A protein surface that mixes charged, polar and greasy side chains poses a chemical problem: a binder has to cover the greasy parts while replacing the water it strips from the rest. Here that surface is a largely helical site on bacterial Fumarase D, and the binder is an antibody Fv. Nothing was tested at the bench, so every structure and every change in binding is a computed prediction.

Target sequence: MISERVSDAYVYGEICQAIGRAAVLLCKSGEPVTKEAIQVMLEIYWEQQNDDFMNVIYEKAINALD

Starting antibody: VH: EVHLVESGGGLVQPGRSLRLSCAASGFNFSKASMHWVRQAPGKGLEWVSDIRIPLDRTGYADSVKGRFTVSRDNAKNSLYLQMNSLRGEDTAIYYCAKQQAIVDDDVYLRLDVWGQGTTVTVSS VL: DIQMTQSPILLSASVGDRVTITCRASQSIRKHLNWYQQRTNGSPRLLIYAASTLQSGVPSRFSGSGSGTDFTLTINSLQPDDEADYYCQQSTLLPPWTFGAGTRLEIK

In silico complex, binder last:
């Protein structure tokens, strides 16, 4: 039996949405939109919830900006 | 309810090492970013270091970078500061402080709970 | 690094007075400004964050204002146990999070 996995395209879409959410918040808050500021916001979003899938998404999003 | 207790301070000679501890209780320690802040005798507050959840990324003031290392042990609800190559200017009361959780889309970092401090004196 | 300049260094006032303490940042920090109180032999206590948001459990006679580079802490109707040192701190998204040098408030 093939284990059900979330597709690479779906995961990539979630990563981009997480980064986009961070960027929009930084803009609305008058904050500089930089790689480092986005990573800080992604860490904050990660700490605000406890969903295993989203934990993976936030980790991948942070690493994608390194 | 929420409580932080620092320990491990003392009198040490320049160039020596010291390890500070901060015991946490009354909150979910593993879900809290933590800071060290110091206060030299008769002086103001100086931010020293932090360790930020969930990745335990660390930050240091330029004055301590390369000499101090912050760490945590979530099983023991404890925060640590390893201080190497101590200098006279490191003489201070060292506080641990808890960062308040950001539970909405705000961007405002703040330190809502502080310990009583532990004193480090670096003197020949 | 962002420098925080706090004034006055020393302030003397009477019970019932309205006092103000100012803090200026070397560059815009928008509203990323905290105020702390430290009584003699005590630990710092958060009073205000986000320039003007009162921390839970802090009396309403404390208020904060400002944005950008210039910030004010106001204490209305000064009480005896307000005698303390007061510190501002910038808390922008990235370290270091620098403090002002402090203001000593003495009650006559």
């Amino acid at each position: 039996m093939i284990s059900e996995r979330v597709s690479d395209a779906y995961v990539y879409g979630e990563i981009c949405q997480a980064i986009g959410r961070a960027a929009v918040l930084l803009c609305k808050s008058g904050e500089p939109v930089t790689k480092e500021a986005i990573q800080v916001m992604l860490e904050i979003y990660w700490e605000q919830q406890n969903d295993d899938f989203m934990n993976v998404i936030y980790e991948k999003a942070i690493n994608a900006l390194d | 309810e929420v409580h932080l207790v620092e320990s491990g301070g003392g009198l040490v000679q320049p160039g020596r090492s010291l390890r500070l501890s901060c015991a946490a209780s009354g909150f979910n320690f593993s879900k809290a970013s933590m800071h060290w802040v110091r206060q030299a005798p008769g002086k103001g507050l100086e931010w020293v270091s932090d360790i930020r959840i969930p990745l335990d990324r660390t930050g240091y003031a330029d004055s301590v970078k390369g000499r101090f290392t912050v760490s945590r042990d979530n099983a023991k609800n404890s925060l640590y500061l390893q201080m190497n190559s101590l200098r006279g200017e490191d003489t201070a009361i060292y506080y641990c402080a808890k960062q308040q959780a950001i539970v909405d889309d705000d961007v405002y970092l703040r330190l809502d709970v502080w310990g009583q401090g532990t004193t480090v004196t670096v003197s020949s | 690094d962002i420098q925080m300049t706090q004034s006055p260094i020393l302030l003397s006032a009477s019970v019932g007075d309205r006092v103000t303490i100012t803090c200026r940042a070397s560059q815009s920090i928008r509203k990323h400004l905290n105020w702390y109180q430290q009584r003699t032999n005590g630990s710092p206590r958060l009073l205000i964050y986000a320039a003007s948001t009162l921390q839970s459990g802090v009396p309403s006679r404390f208020s904060g204002s400002g944005s950008g580079t210039d910030f004010t802490l106001t204490i209305n109707s000064l009480q005896p146990d307000d005698e303390a040192d007061y510190y501002c701190q910038q808390s922008t998204l990235l370290p270091p999070w620098t403090f002002g040098a402090g203001t000593r408030l003495e009650i006559k």

Antibody residues are labelled heavy or light and numbered sequentially along each chain, not by an antibody scheme. Unlabelled residues are the target's. Each variant is compared with the parent sequence it is made from, the best design so far.

## Heavy L55Y

The starting antibody has no reliable placement on the target, so the contacts of heavy L55, in CDR-H2, are unknown. Does heavy L55Y improve recognition of the target?

Result: No, predicted recognition worsens, and leucine stays. The placement remains uncertain, so contacts cannot explain why.

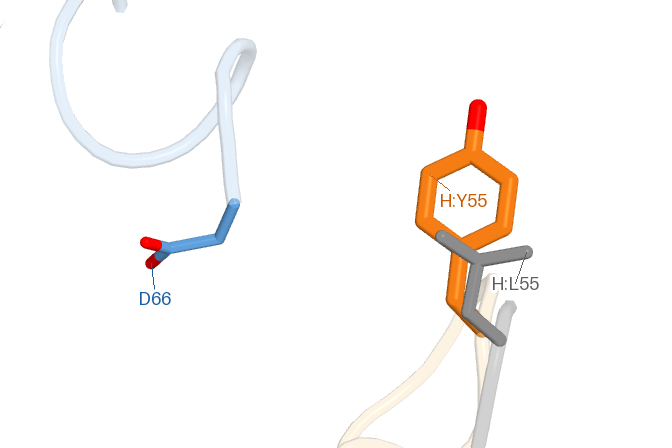
Heavy L55Y near target D66, with the old binder laid onto the new pose, the old side chain gray, the new one orange and the target residue blue. Dashes in these pictures mark polar contacts in a single prediction; some don't hold up in repeat predictions, and the text doesn't count them.

## Heavy D104S + R110A

These CDR-H3 residues likewise have no known partners. After heavy D104S + R110A, does the antibody bind more or less avidly?

Result: More avidly, the prediction suggests, and both substitutions are kept. Heavy S104 grazes Q48, while heavy A110 makes no consistent contact. These contacts explain little, and neither substitution can be credited alone.

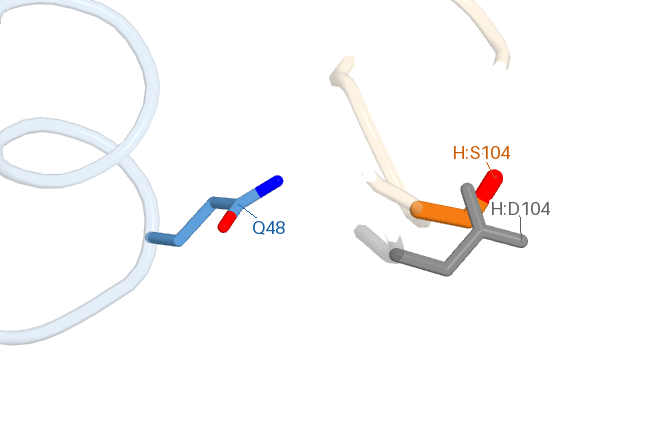
Heavy D104S beside target Q48.

## Heavy I53P

Heavy I53, in CDR-H2, rests against E47. Does the heavy I53P variant retain less affinity than the parent sequence?

Result: No, it is predicted to hold far more, and proline is carried forward. The pose shifts, setting heavy P53 against W46. Heavy K31 now also lies on W46 and hydrogen-bonds to the backbone of W46 and Q49, while heavy P54 leaves E43 and heavy L55 leaves W46. Proline restricts the backbone and may favor a loop shape that lets this lysine engage.

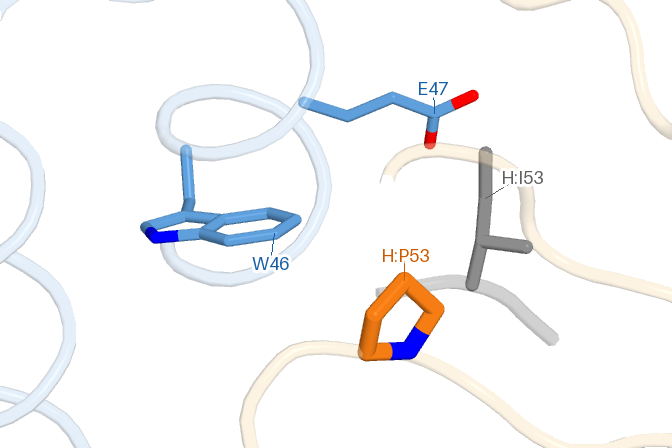
Heavy I53P with target W46 and E47.

## Heavy P53K

Heavy P53 now sits against W46. Does heavy P53K hurt or help binding?

Result: It hurts predicted binding badly, so proline stays. The new lysine only brushes E47. Heavy P54 returns to E43 and heavy L55 to W46, and heavy K31 loses its backbone hydrogen bonds. The antibody appears to slip back toward its earlier pose.

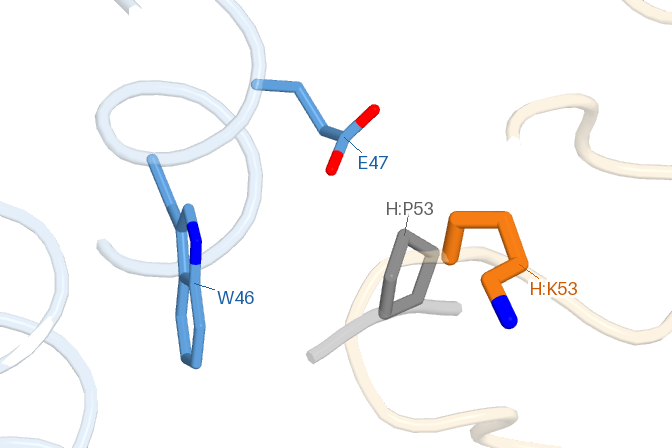
Heavy P53K with target W46 and E47.

## Heavy K31I

Heavy K31, in CDR-H1, hydrogen-bonds to N55 and the backbone of W46 and Q49, and leans on W46 and E47. Would you estimate that heavy K31I strengthens, weakens or preserves binding?

Result: It weakens binding greatly, by this estimate, and is dropped. Isoleucine keeps only the E47 contact. Heavy P53 loses W46, and heavy P54 and heavy L55 lose E59. A hydrocarbon side chain cannot donate the hydrogen bonds that probably anchor this pose.

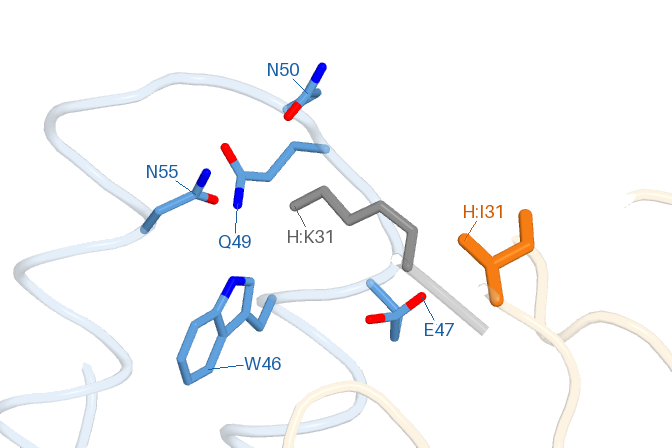
Heavy K31I among target W46, E47, Q49 and N55.

## Heavy L55S

Heavy L55 lies against E59 and I62. Does heavy L55S confer improved recognition?

Result: No; predicted recognition is essentially unaffected, and leucine remains. Serine hydrogen-bonds to N63, which may offset the lost packing.

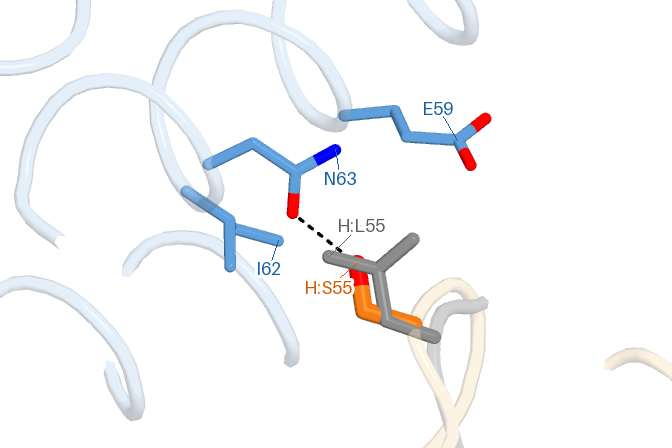
Heavy L55S with target E59, I62 and N63.

## Heavy Q99R

Heavy Q99, in CDR-H3, scarcely reaches E47. After heavy Q99R, does the antibody bind more or less avidly?

Result: More avidly, as modelled, and arginine joins the parent sequence. It forms a salt bridge with E47, although heavy L55 loses E59. The longer, positive side chain likely turns a marginal contact into a useful charge pair.

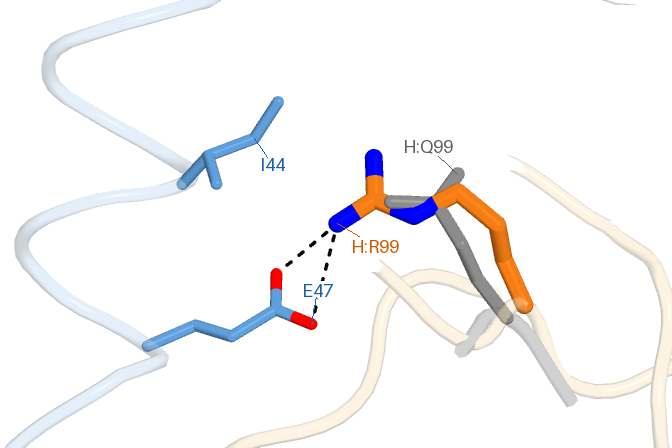
Heavy Q99R near target I44 and E47.

## Light R30Y

Light R30, in CDR-L1, touches S29 and E31, hydrogen-bonding to the S29 backbone and forming a salt bridge with E31. Does the light R30Y variant retain less affinity than the parent sequence?

Result: No, its computed affinity is about the same, and arginine stays. Tyrosine lies along S29 and G30. The light L93 backbone gains a hydrogen bond to E31 and heavy V107 reaches I44, perhaps compensating for the lost salt bridge.

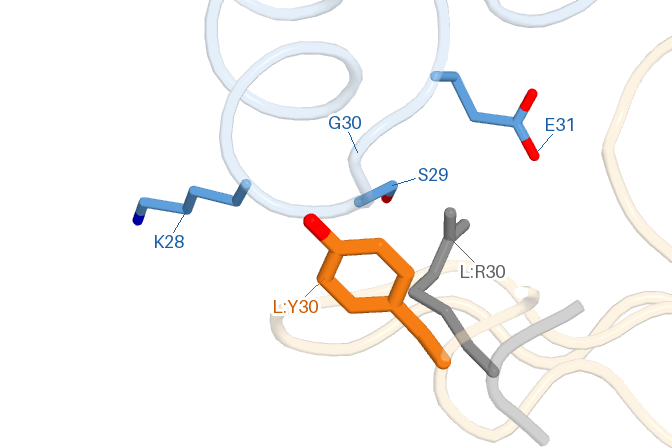
Light R30Y beside target S29, G30 and E31.

## Heavy P53Y

Heavy P53 still rests on W46. Does heavy P53Y hurt or help binding?

Result: It hurts, by prediction, and is not kept. Tyrosine contacts both W46 and E47, but heavy K31 loses its hold on W46 and Q49. The extra local packing apparently cannot repay that loss.

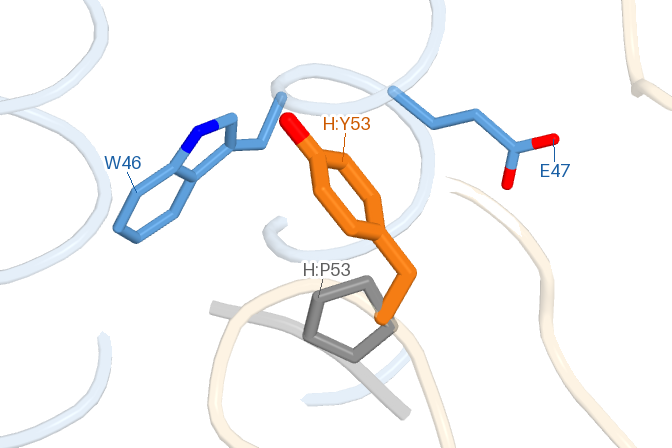
Heavy P53Y with target W46 and E47.

## Light H32Y + L94V

Light H32, in CDR-L1, grazes E31, while light L94, in CDR-L3, covers E36, A37 and V40. What is your best estimate: does light H32Y + L94V strengthen, weaken or preserve binding?

Result: It weakens binding, by this estimate, and both substitutions are dropped. Tyrosine still only grazes E31, and valine keeps just E36. Among other shifts, heavy A101 loses its backbone hydrogen bond to Q48. Valine's shorter reach may contribute, but the two effects cannot be separated.

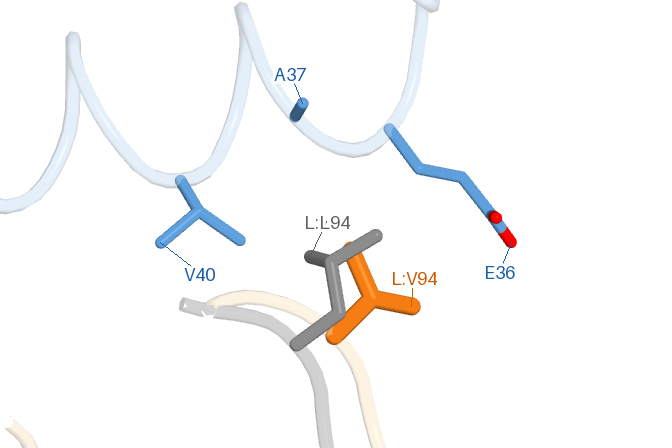
Light L94V with target E36, A37 and V40.

## Heavy P54G + V107I

Heavy P54, in CDR-H2, nestles against W46, E59 and I62, and heavy V107, in CDR-H3, meets L25 and M41. Does heavy P54G + V107I improve recognition?

Result: No, modelled recognition worsens, and the parent sequence stands. Glycine keeps only a faint touch on W46, while isoleucine holds M41 and trades L25 for I44. Losing proline's packing and stiffness is a plausible cause, though neither substitution is tested alone.

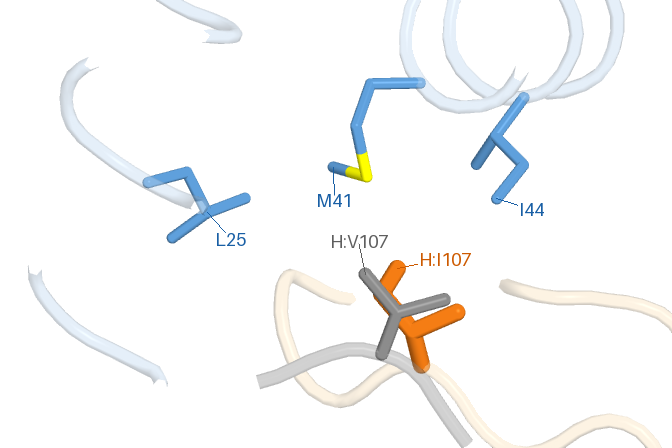
Heavy V107I among target L25, M41 and I44.

## Heavy K31L

Heavy K31 retains its hydrogen bonds to W46, Q49 and N55, and lies against W46 and N50. After heavy K31L, is binding more or less avid?

Result: Less avid, it seems from the prediction, so lysine stays. Leucine hardly reaches E47, heavy P53 loses W46, and heavy P54 loses E59 and I62. As with isoleucine, the missing amino group probably lets the neighboring loop drift.

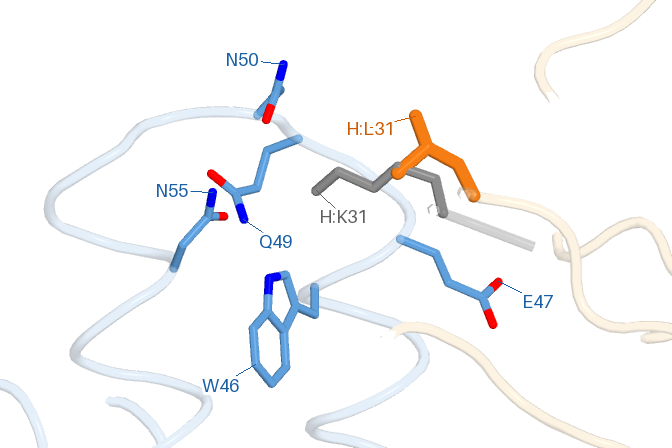
Heavy K31L among target W46, E47, Q49, N50 and N55.

## Light R30P

Light R30 still bonds to the S29 backbone and pairs with E31. Does the light R30P variant retain less affinity than the parent sequence?

Result: No, it is expected to retain about the same, and it is not adopted. Proline merely skims S29, but light H32 and the light L93 backbone engage E31, and heavy V107 meets I44. Other residues again seem to cover for the arginine.

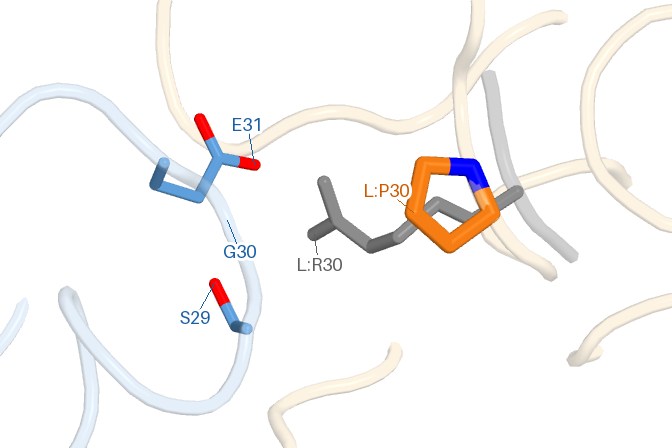
Light R30P beside target S29, G30 and E31.

## Heavy R57F

Heavy R57, in CDR-H2, lies against Q39, hydrogen-bonds to it and forms a salt bridge with E43. Does heavy R57F hurt or help binding?

Result: It hurts computed binding severely, and arginine is retained. Phenylalanine loses both partners and settles against I62. That greasy contact is apparently a poor replacement for the polar ones.

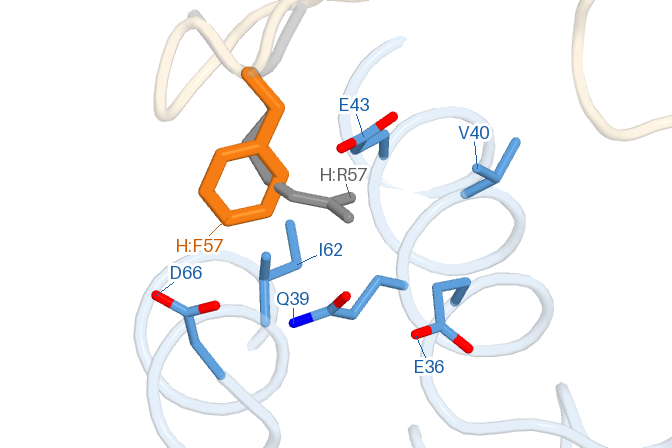
Heavy R57F with target Q39, E43 and I62.

## Heavy P53R + light L94F

Heavy P53 touches W46, and light L94 spans E36, A37 and V40. Would you expect heavy P53R + light L94F to strengthen, weaken or preserve binding?

Result: It roughly preserves binding, by this estimate, and the parent sequence is unchanged. Both new residues keep their predecessors' partners, and heavy K31 keeps its hydrogen bonds. One substitution could be masking the other, but size or charge alone seems not to decide what heavy position 53 accepts. Its outcomes track whether heavy K31 stays engaged.

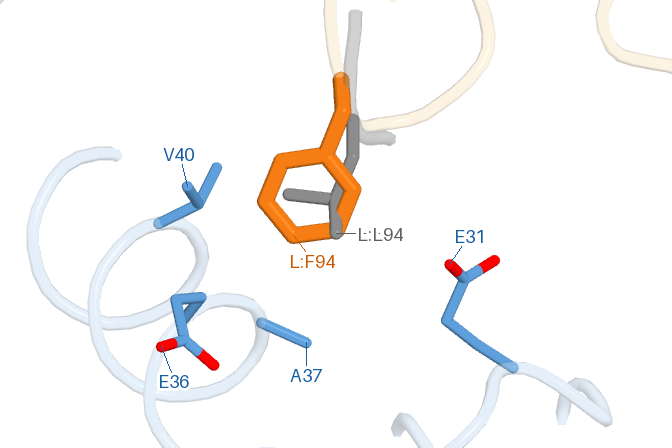
Light L94F with target E36, A37 and V40.

## The final design

The best design carries heavy I53P + Q99R + D104S + R110A and an unchanged light chain. It is predicted to bind far better than the start, with a confidently modelled interface.

Final antibody: VH: EVHLVESGGGLVQPGRSLRLSCAASGFNFSKASMHWVRQAPGKGLEWVSDIRPPLDRTGYADSVKGRFTVSRDNAKNSLYLQMNSLRGEDTAIYYCAKRQAIVSDDVYLALDVWGQGTTVTVSS VL: DIQMTQSPILLSASVGDRVTITCRASQSIRKHLNWYQQRTNGSPRLLIYAASTLQSGVPSRFSGSGSGTDFTLTINSLQPDDEADYYCQQSTLLPPWTFGAGTRLEIK

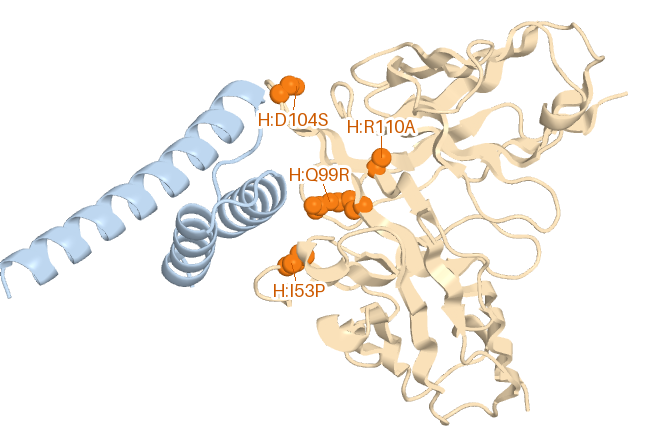
The whole final complex, with the target pale blue, the binder pale orange and side chains that differ from the start as orange spheres.

## What this target wants

The predictions favor positive, hydrogen-bonding side chains at particular places: heavy K31 at N55 and the backbone of W46 and Q49, heavy R57 at Q39 and E43, and heavy R99 at E47. Heavy R52 also pairs with E43, though it is never varied. Not every salt bridge counts equally, since light R30 gives way to tyrosine or proline with little predicted effect.

They also favor prolines at heavy 53 and 54 against W46, and hydrophobic residues at heavy 107, light 93 and light 94 over L25, A37, V40 and M41. Apart from heavy 53, this rests on modelled contacts and paired substitutions. Heavy L55 tolerates serine, while heavy S104 and heavy A110 are supported only as a pair.

The changes to avoid, by these predictions, are greasy replacements for heavy K31 or heavy R57, and any substitution at heavy 53 that pulls heavy K31 off the target's backbone.